Sequence changes in a nanobody designed against a MerR family regulator

The target was a DNA-binding transcriptional regulator of the MerR family, from Pseudomonadota. The modelled site lay mainly on helices and loops and mixed hydrophobic, polar and charged residues.

Target sequence: MSQSRSKLTLGQLAKRVGLARSSILYYESIGLLAPHGRSPAGYRFYGESELDRLLTIRRLRESGLALADIRSILSPSEESAARGGTGPMALLEKRLLGLSQEVQRIRKQQRDLARLLAAPDVLNGRQHWDKESWVELLRRAGFNEEAMHLWHIEFEREDPDQHASFLKLLGLDPAEVARIRCWSRVKTDK

Starting binder, a 125-residue nanobody: EVQLVESGGGLVQPGGSLRLSCAASGFLVILNDVSWVRQAPGKGLEWIGRISNGGTTDYNPSLKSLVTISRDNSKNTLYLQMNSLRAEDTATYYCAKPKEYTGGDYDNINLLAYWGQGTTVTVSS

This is the structural model for those sequences.
């Protein structure tokens, strides 16, 4: 083989990947990993394939997959087929959709906090927002145009008088306030 | 369920080339070690090579100059490209995978647990 690098001990592998030695040994005990071989002195050694395998395991763990699911993905068996639906694609899809649900929950939390920041009677010396500073705050928080529109729609639906007051505090002229409030009221959930 | 289905076998003239396919289901080829193995008529199994989940290929040294293993992850399919075929390359060709990760013991045919039905290659004038 033309590779110049080579053999890692268990300790070197652990350090290289940022995992405890006990985690690596556990993965071996359940069949997810095995050493490339043993030295004449009996020490485990690991090559590039084992490093790549362990990095794959770590990536899947960092994505929030349970170890049992990782085992099913990396070592599929007849037992996983007995439930009638399965395979690695289904487990990955389930995790992906679960993450999407969590993103939606976090985005709702951001909209709720933005609503509190827009409250006219903040107890601790509220910042005076203008249009530019407000949009910049929301942009820094990752709001796109649709998220900003949804925030206004929710605000107008829940407290139209406070929404109107907030828009005036931003310094928008009456035509702009009316326009924003108009489209905030006609948006319906289909 | 884990399934492996080989295709692309047939009759080929000496000196010719052939590409075999192994369509996999029930697992992702990008995440698994998969081997090619062959069995000539009346002979034992011969390990050809493997592709690891990291994309590393390892080959039987006696066949290394004649074969190339590759994969197409979007089709969940492996390939075995064979060149300069000779009569002694007449065999049934299998793709197979182990149940668990083998480490350095990747060429140990006894650890291969899931096998395809095979595809037959005949090299003959």
């Amino acid at each position: 083989m033309s590779q110049s690098r080579s053999k890692l001990t268990l300790g070197q592998l652990a350090k290289r990947v940022g995992l405890a030695r006990s985690s690596i040994l556990y993965y071996e005990s359940i069949g997810l990993l095995a050493p490339h071989g043993r030295s004449p002195a009996g020490y485990r050694f690991y090559g590039e394939s084992e490093l790549d395998r362990l990095l794959t395991i770590r990536r899947l763990r960092e994505s929030g997959l349970a170890l049992a699911d990782i085992r099913s993905i990396l070592s599929p068996s007849e037992e996983s087929a007995a439930r009638g639906g399965t395979g690695p694609m289904a487990l990955l899809e389930k995790r992906l959709l679960g993450l999407s649900q969590e993103v939606q929950r976090i985005r709702k939390q951001q909209r709720d906090l933005a609503r509190l920041l827009a409250a006219p009677d903040v107890l601790n010396g509220r910042q005076h927002w203008d249009k530019e500073s407000w949009v910049e705050l929301l942009r820094r928080a990752g709001f796109n145009e649709e998220a900003m529109h949804l925030w206004h729609i929710e605000f107008e639906r829940e407290d139209p008088d406070q929404h109107a007051s907030f828009l005036k505090l931003l310094g928008l002229d009456p035509a702009e306030v009316a326009r924003i409030r108009c489209w905030s009221r006609v948006k319906t959930d289909k | 369920e884990v399934q492996l289905v080989e295709s692309g076998g047939g009759l080929v003239q000496p000196g010719g080339s052939l590409r075999l396919s192994c369509a996999a289901s029930g697992f992702l080829v990008i995440l698994n070690d998969v081997s090619w193995v062959r069995q000539a008529p009346g002979k034992g199994l011969e390990w050809i090579g493997r592709i690891s989940n990291g994309g590393t290929t390892d080959y039987n040294p006696s066949l290394k100059s004649l074969v190339t293993i590759s994969r197409d992850n979007s089709k969940n399919t492996l390939y075995l490209q064979m060149n300069s075929l000779r009569a002694e390359d007449t065999a049934t060709y299998y793709c197979a995978k182990p149940k668990e990760y083998t480490g350095g013991d990747y060429d140990n045919i006894n650890l291969l647990a899931y096998w395809g039905q095979g595809t037959t290659v005949t090299v003959s004038s």

Residues were numbered sequentially along each chain, without an antibody numbering scheme. All structures and effects on binding were computed, not measured. Each variant was made from, and compared with, the best design so far.

The thing to know about G26A+R50A+Y114H is that it greatly weakened the predicted interaction. In the starting binder, R50 in CDR2 hydrogen-bonded to target S49, Y114 in CDR3 hydrogen-bonded to the backbone of target P76, and G26 in CDR1 grazed target P76 and P88. The variant could not be placed reliably, and the loss could not be assigned to one change.

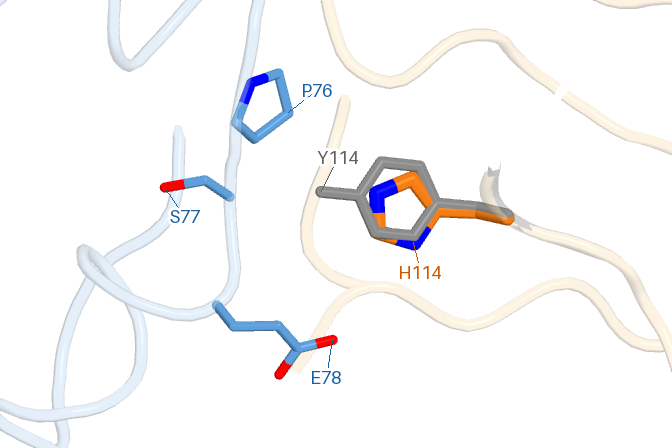
Y114H laid onto the earlier pose, with the old side chain gray, the new one orange and target P76, S77 and E78 blue. Throughout, dashed lines are the polar contacts of just the one model drawn; some don't hold up in repeat predictions, and the text doesn't count them.

In this binder, N53F sharply reduced predicted binding. N53 in CDR2 had rested against target R53 and hydrogen-bonded to target T56. No dependable complex emerged with phenylalanine, whose ring may have been too bulky for this polar spot.

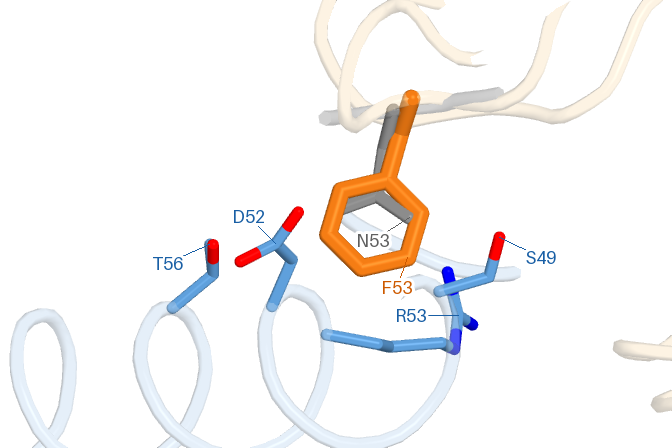
N53F with target S49, D52, R53 and T56.

Predicted binding after R50T was much weaker. Threonine is far shorter than arginine and probably could not reach target S49 from this CDR2 position, although the variant's placement was too uncertain to show this.

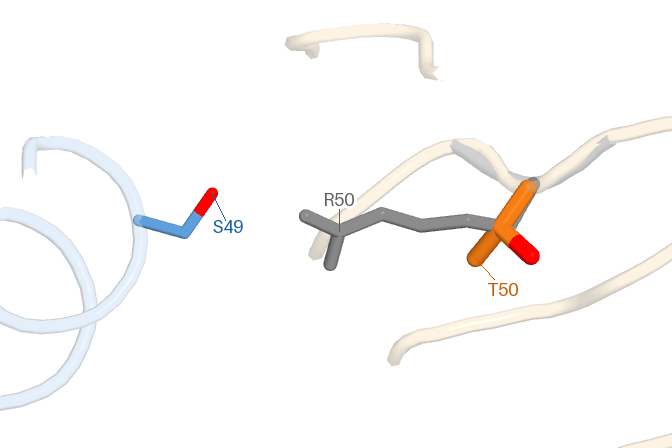
R50T laid onto the earlier pose, with target S49.

In the D105L variant, the modelled association with the target was stronger than in the best design so far. Neither residue made a steady target contact from this CDR3 position, and binder N53 lost its hydrogen bond to target T56. The change removed a negative charge, but the contacts did not explain the gain. D105L was carried forward.

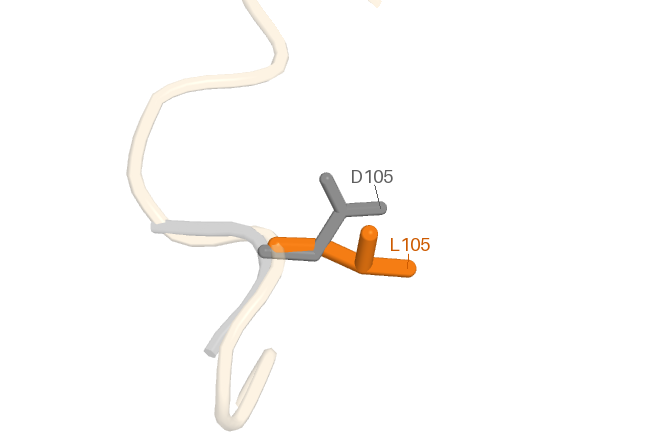
D105L, with no target residue close enough to be drawn.

For the G103I variant, binding was expected to be far weaker than that of the D105L design. G103 in CDR3 had lightly touched target A34, P35, H36 and E50, while neighbouring binder G104 paired its backbone with target P35 and H36. The variant had no clear binding mode, perhaps because a branched side chain disturbed this close approach.

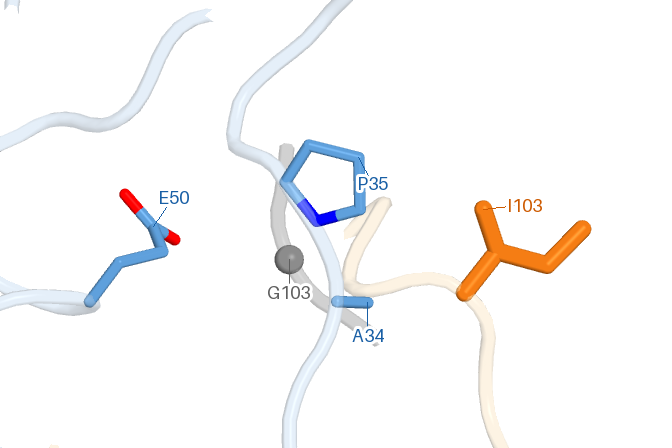
G103I laid onto the earlier pose, with target A34, P35 and E50.

L31N amounted to a large predicted setback. L31 in CDR1 had leaned on target L74 and hydrogen-bonded through its backbone to target R53. Asparagine, similar in size but polar, gave no reliable complex, suggesting that the hydrophobic contact mattered.

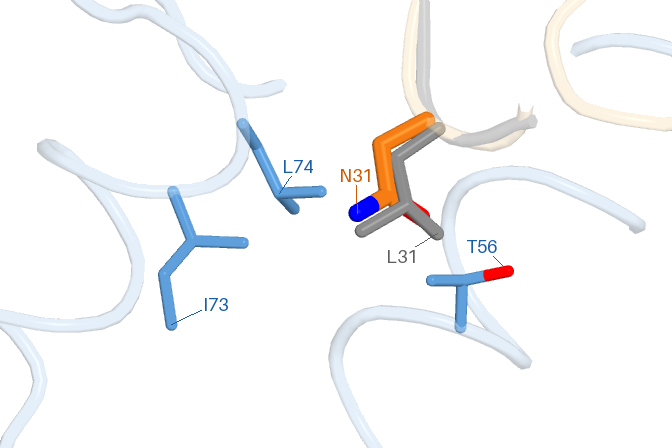
L31N laid onto the earlier pose, with target T56, I73 and L74.

The main finding for R50F was a much weaker predicted interaction. Phenylalanine kept some of arginine's bulk but had neither its charge nor a group able to hydrogen-bond to target S49. The binder's position became uncertain.

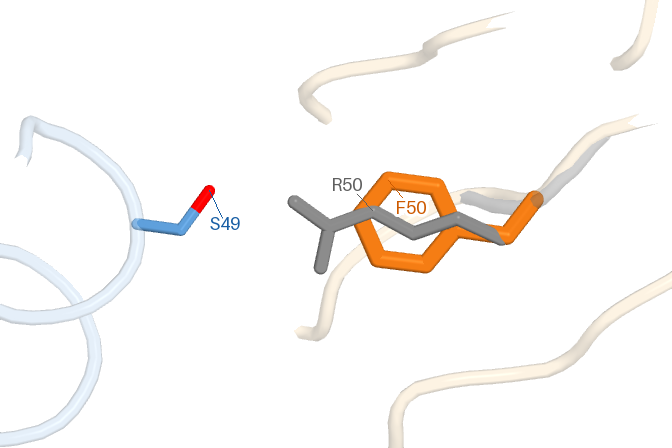
R50F laid onto the earlier pose, with target S49.

In this binder, K99G greatly reduced computed binding. K99 in CDR3 had only brushed target S75 and S77, so its contacts did not explain the failure to dock convincingly. Glycine may have loosened the loop that carried binder Y101 and G104.

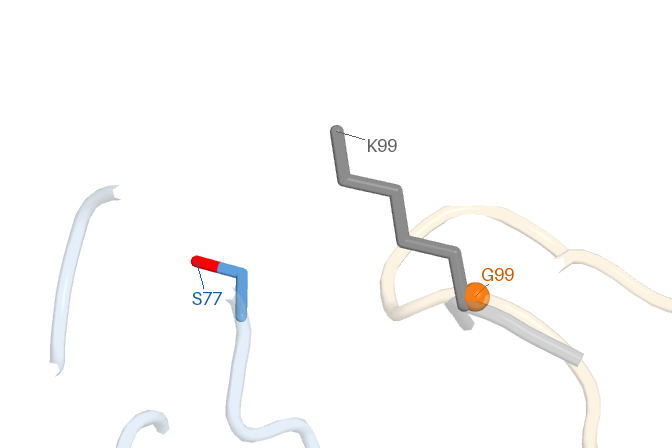
K99G laid onto the earlier pose, with target S77.

Binding after G54K was predicted to be far weaker. G54 in CDR2 had made marginal contact with target D52. Lysine could in principle pair with that acid, but no trustworthy arrangement was found. The loop may have needed glycine's small size or backbone freedom.

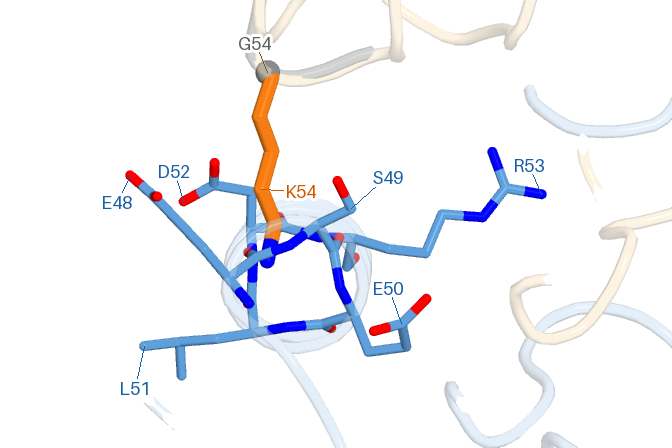
G54K laid onto the earlier pose, with target residues E48 through R53.

In the R50Y variant, the modelled association was much weaker than in the best design so far. Tyrosine can donate a hydrogen bond, as arginine had to target S49, yet the binder found no settled position. A hydroxyl on a rigid ring apparently could not replace a flexible, charged side chain.

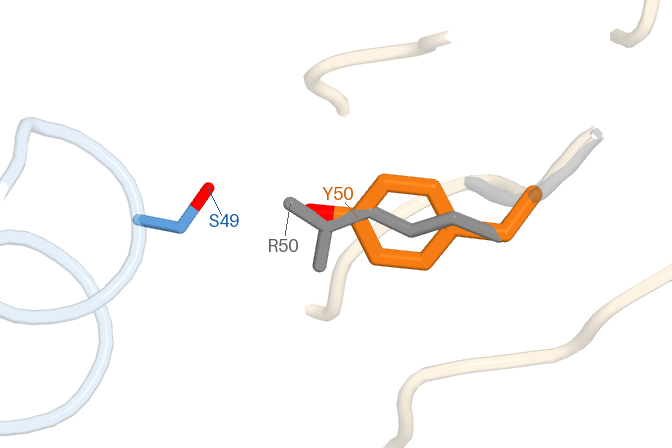
R50Y laid onto the earlier pose, with target S49.

For the Y101R variant, expected binding fell far below that of the best design so far. Y101 in CDR3 had lain against target L33, A34, E50 and R53. It had also hydrogen-bonded to target E50 and the backbone of target S49, and paired backbones with target G31. Arginine gave no credible complex; it probably fitted the ring's niche poorly and may have been repelled by target R53.

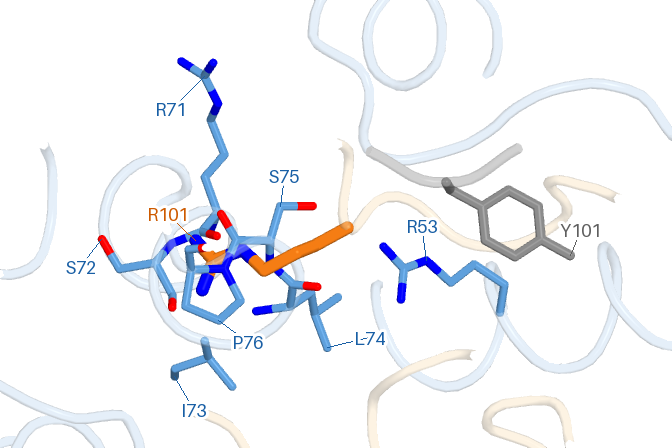
Y101R laid onto the earlier pose, with target R53 and R71 through P76.

R50H+Y101E+G103F was a large computed setback. It removed the binder's arginine at target S49 and its well-packed tyrosine, and put a ring where glycine had approached target A34 and P35. Any of these could have caused the loss of a defined binding mode.

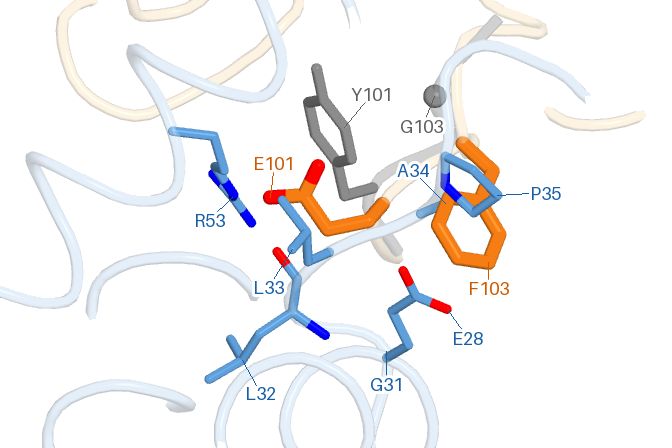
Y101E+G103F laid onto the earlier pose, with target E28, G31 through P35, and R53.

The notable effect of S52M was a greatly weakened predicted interaction. S52 in CDR2 had only just reached target S49. Methionine's long, nonpolar side chain may have suited this polar surface poorly, but no reliable structure was available to confirm it.

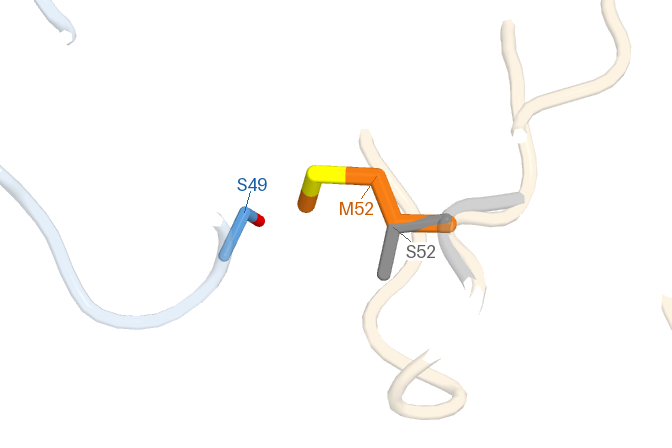
S52M laid onto the earlier pose, with target S49.

In this binder, L31F+N32D+L111A sharply reduced modelled binding. In CDR1, L31 had contacted target R53 and L74, and N32 had skimmed target I73, L74 and P76. L111 in CDR3 had no steady target contact. The variant could not be positioned with confidence. A charge beside a hydrophobic patch or lost support within CDR3 were possible causes, but no change was isolated.

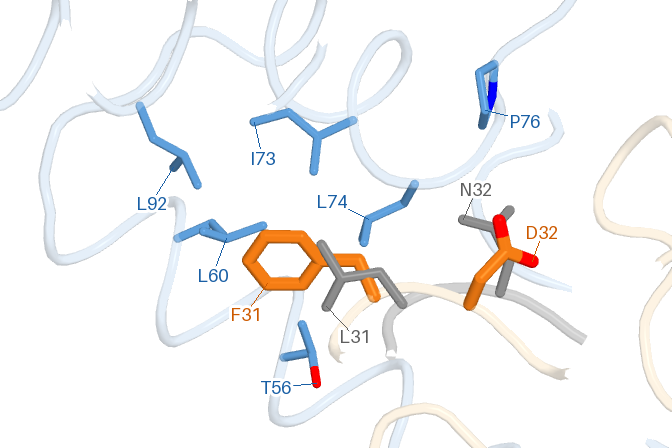
L31F+N32D with target T56, L60, I73, L74, P76 and L92.

Predicted binding after S52H was stronger. Where serine had made only glancing contact, histidine hydrogen-bonded to the backbone of target S49 and sat against target S49 and R53. Its polar ring appeared to supply both packing and hydrogen bonding. Binder N53 regained its bond to target T56 but stopped packing against target R53, and binder Y101 lost its bond to the backbone of target S49. S52H was carried forward with D105L.

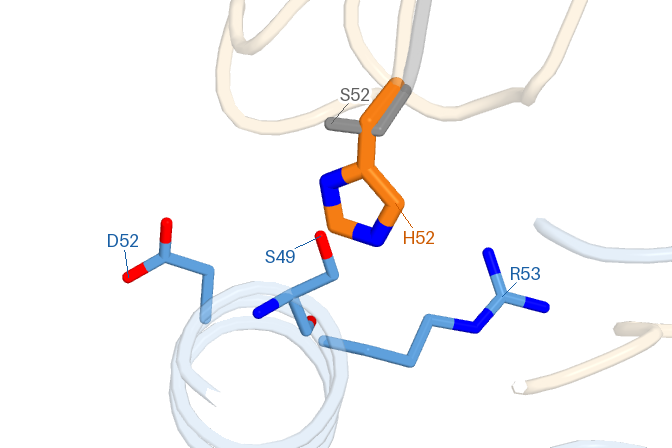
S52H with target S49, D52 and R53.

In the E100T variant, the computed association was about as strong as in the best design so far. Glutamate and threonine both rested on target G31, suggesting that this CDR3 contact did not need a charge. The change was not kept at this step.

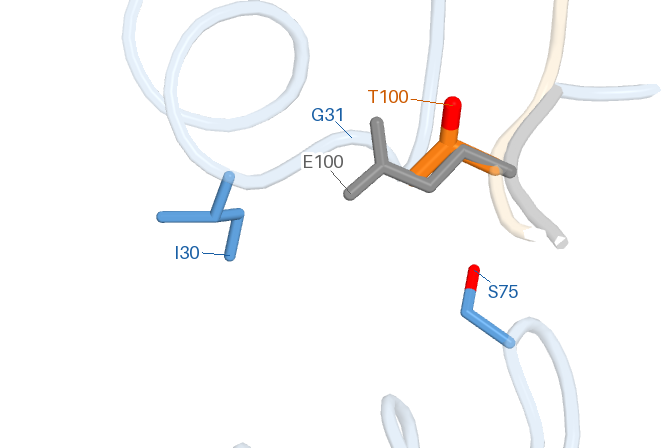
E100T with target I30, G31 and S75.

For the L31F+N32V+E100T variant, binding was expected to be stronger than that of the best design so far. Binder F31 kept the backbone hydrogen bond to target R53 and extended its packing from target L74 to T56 and I73. Binder V32 settled against target P76, and T100 stayed on target G31. Elsewhere, binder V2 gained contact with target S77, binder K97 hydrogen-bonded to the backbone of target P76, and binder N53 switched its hydrogen bond from target T56 to R53.

Since E100T alone had been neutral, the gain probably came from fuller hydrophobic coverage by CDR1, although the shares of F31 and V32 could not be separated. The result also suggested that L31F was not by itself responsible for the loss with L31F+N32D+L111A. All three changes were kept.

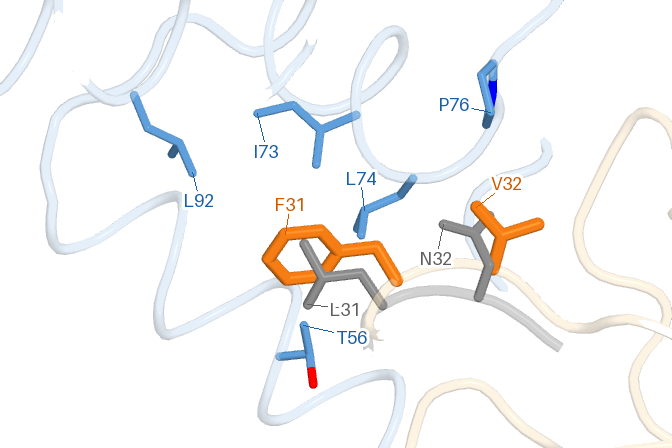
L31F+N32V with target T56, I73, L74, P76 and L92.

The best design overall carried L31F+N32V+S52H+E100T+D105L. Its predicted binding was far better than that of the starting design, and its interface was modelled with moderate confidence.

Final sequence: EVQLVESGGGLVQPGGSLRLSCAASGFLVIFVDVSWVRQAPGKGLEWIGRIHNGGTTDYNPSLKSLVTISRDNSKNTLYLQMNSLRAEDTATYYCAKPKTYTGGLYDNINLLAYWGQGTTVTVSS

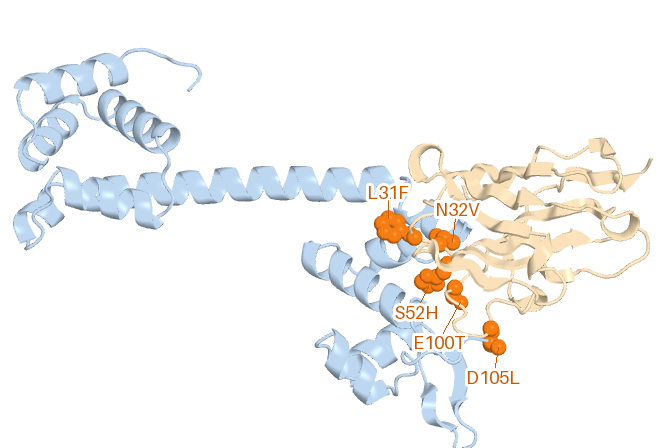
The final complex, with the target pale blue, the binder pale orange and the side chains that differ from the start as orange spheres.

The predictions favored a hydrophobic CDR1, with F31 on target T56, I73 and L74, F27 and V32 on target P76, and L28 on target P88 and M89. In CDR2 they favored polar side chains able to hydrogen-bond, with R50 and H52 at target S49 and N53 at target R53. In CDR3 they favored the aromatic Y101, set among target L32, L33, A34, E50 and R53, and glycines at 103 and 104, where the backbone approached target P35 and H36. Binder V2, K97 and Y114 completed the interface along target P76 to E78. Binder position 100 accepted glutamate or threonine, and leucine was preferred to aspartate at 105 for no evident reason.

The predictions argued against replacing binder R50 with a short or aromatic residue, Y101 with a charged one, or K99 with glycine. They also disfavored asparagine at binder position 31, methionine at 52, phenylalanine at 53, and large side chains in place of G54 or G103.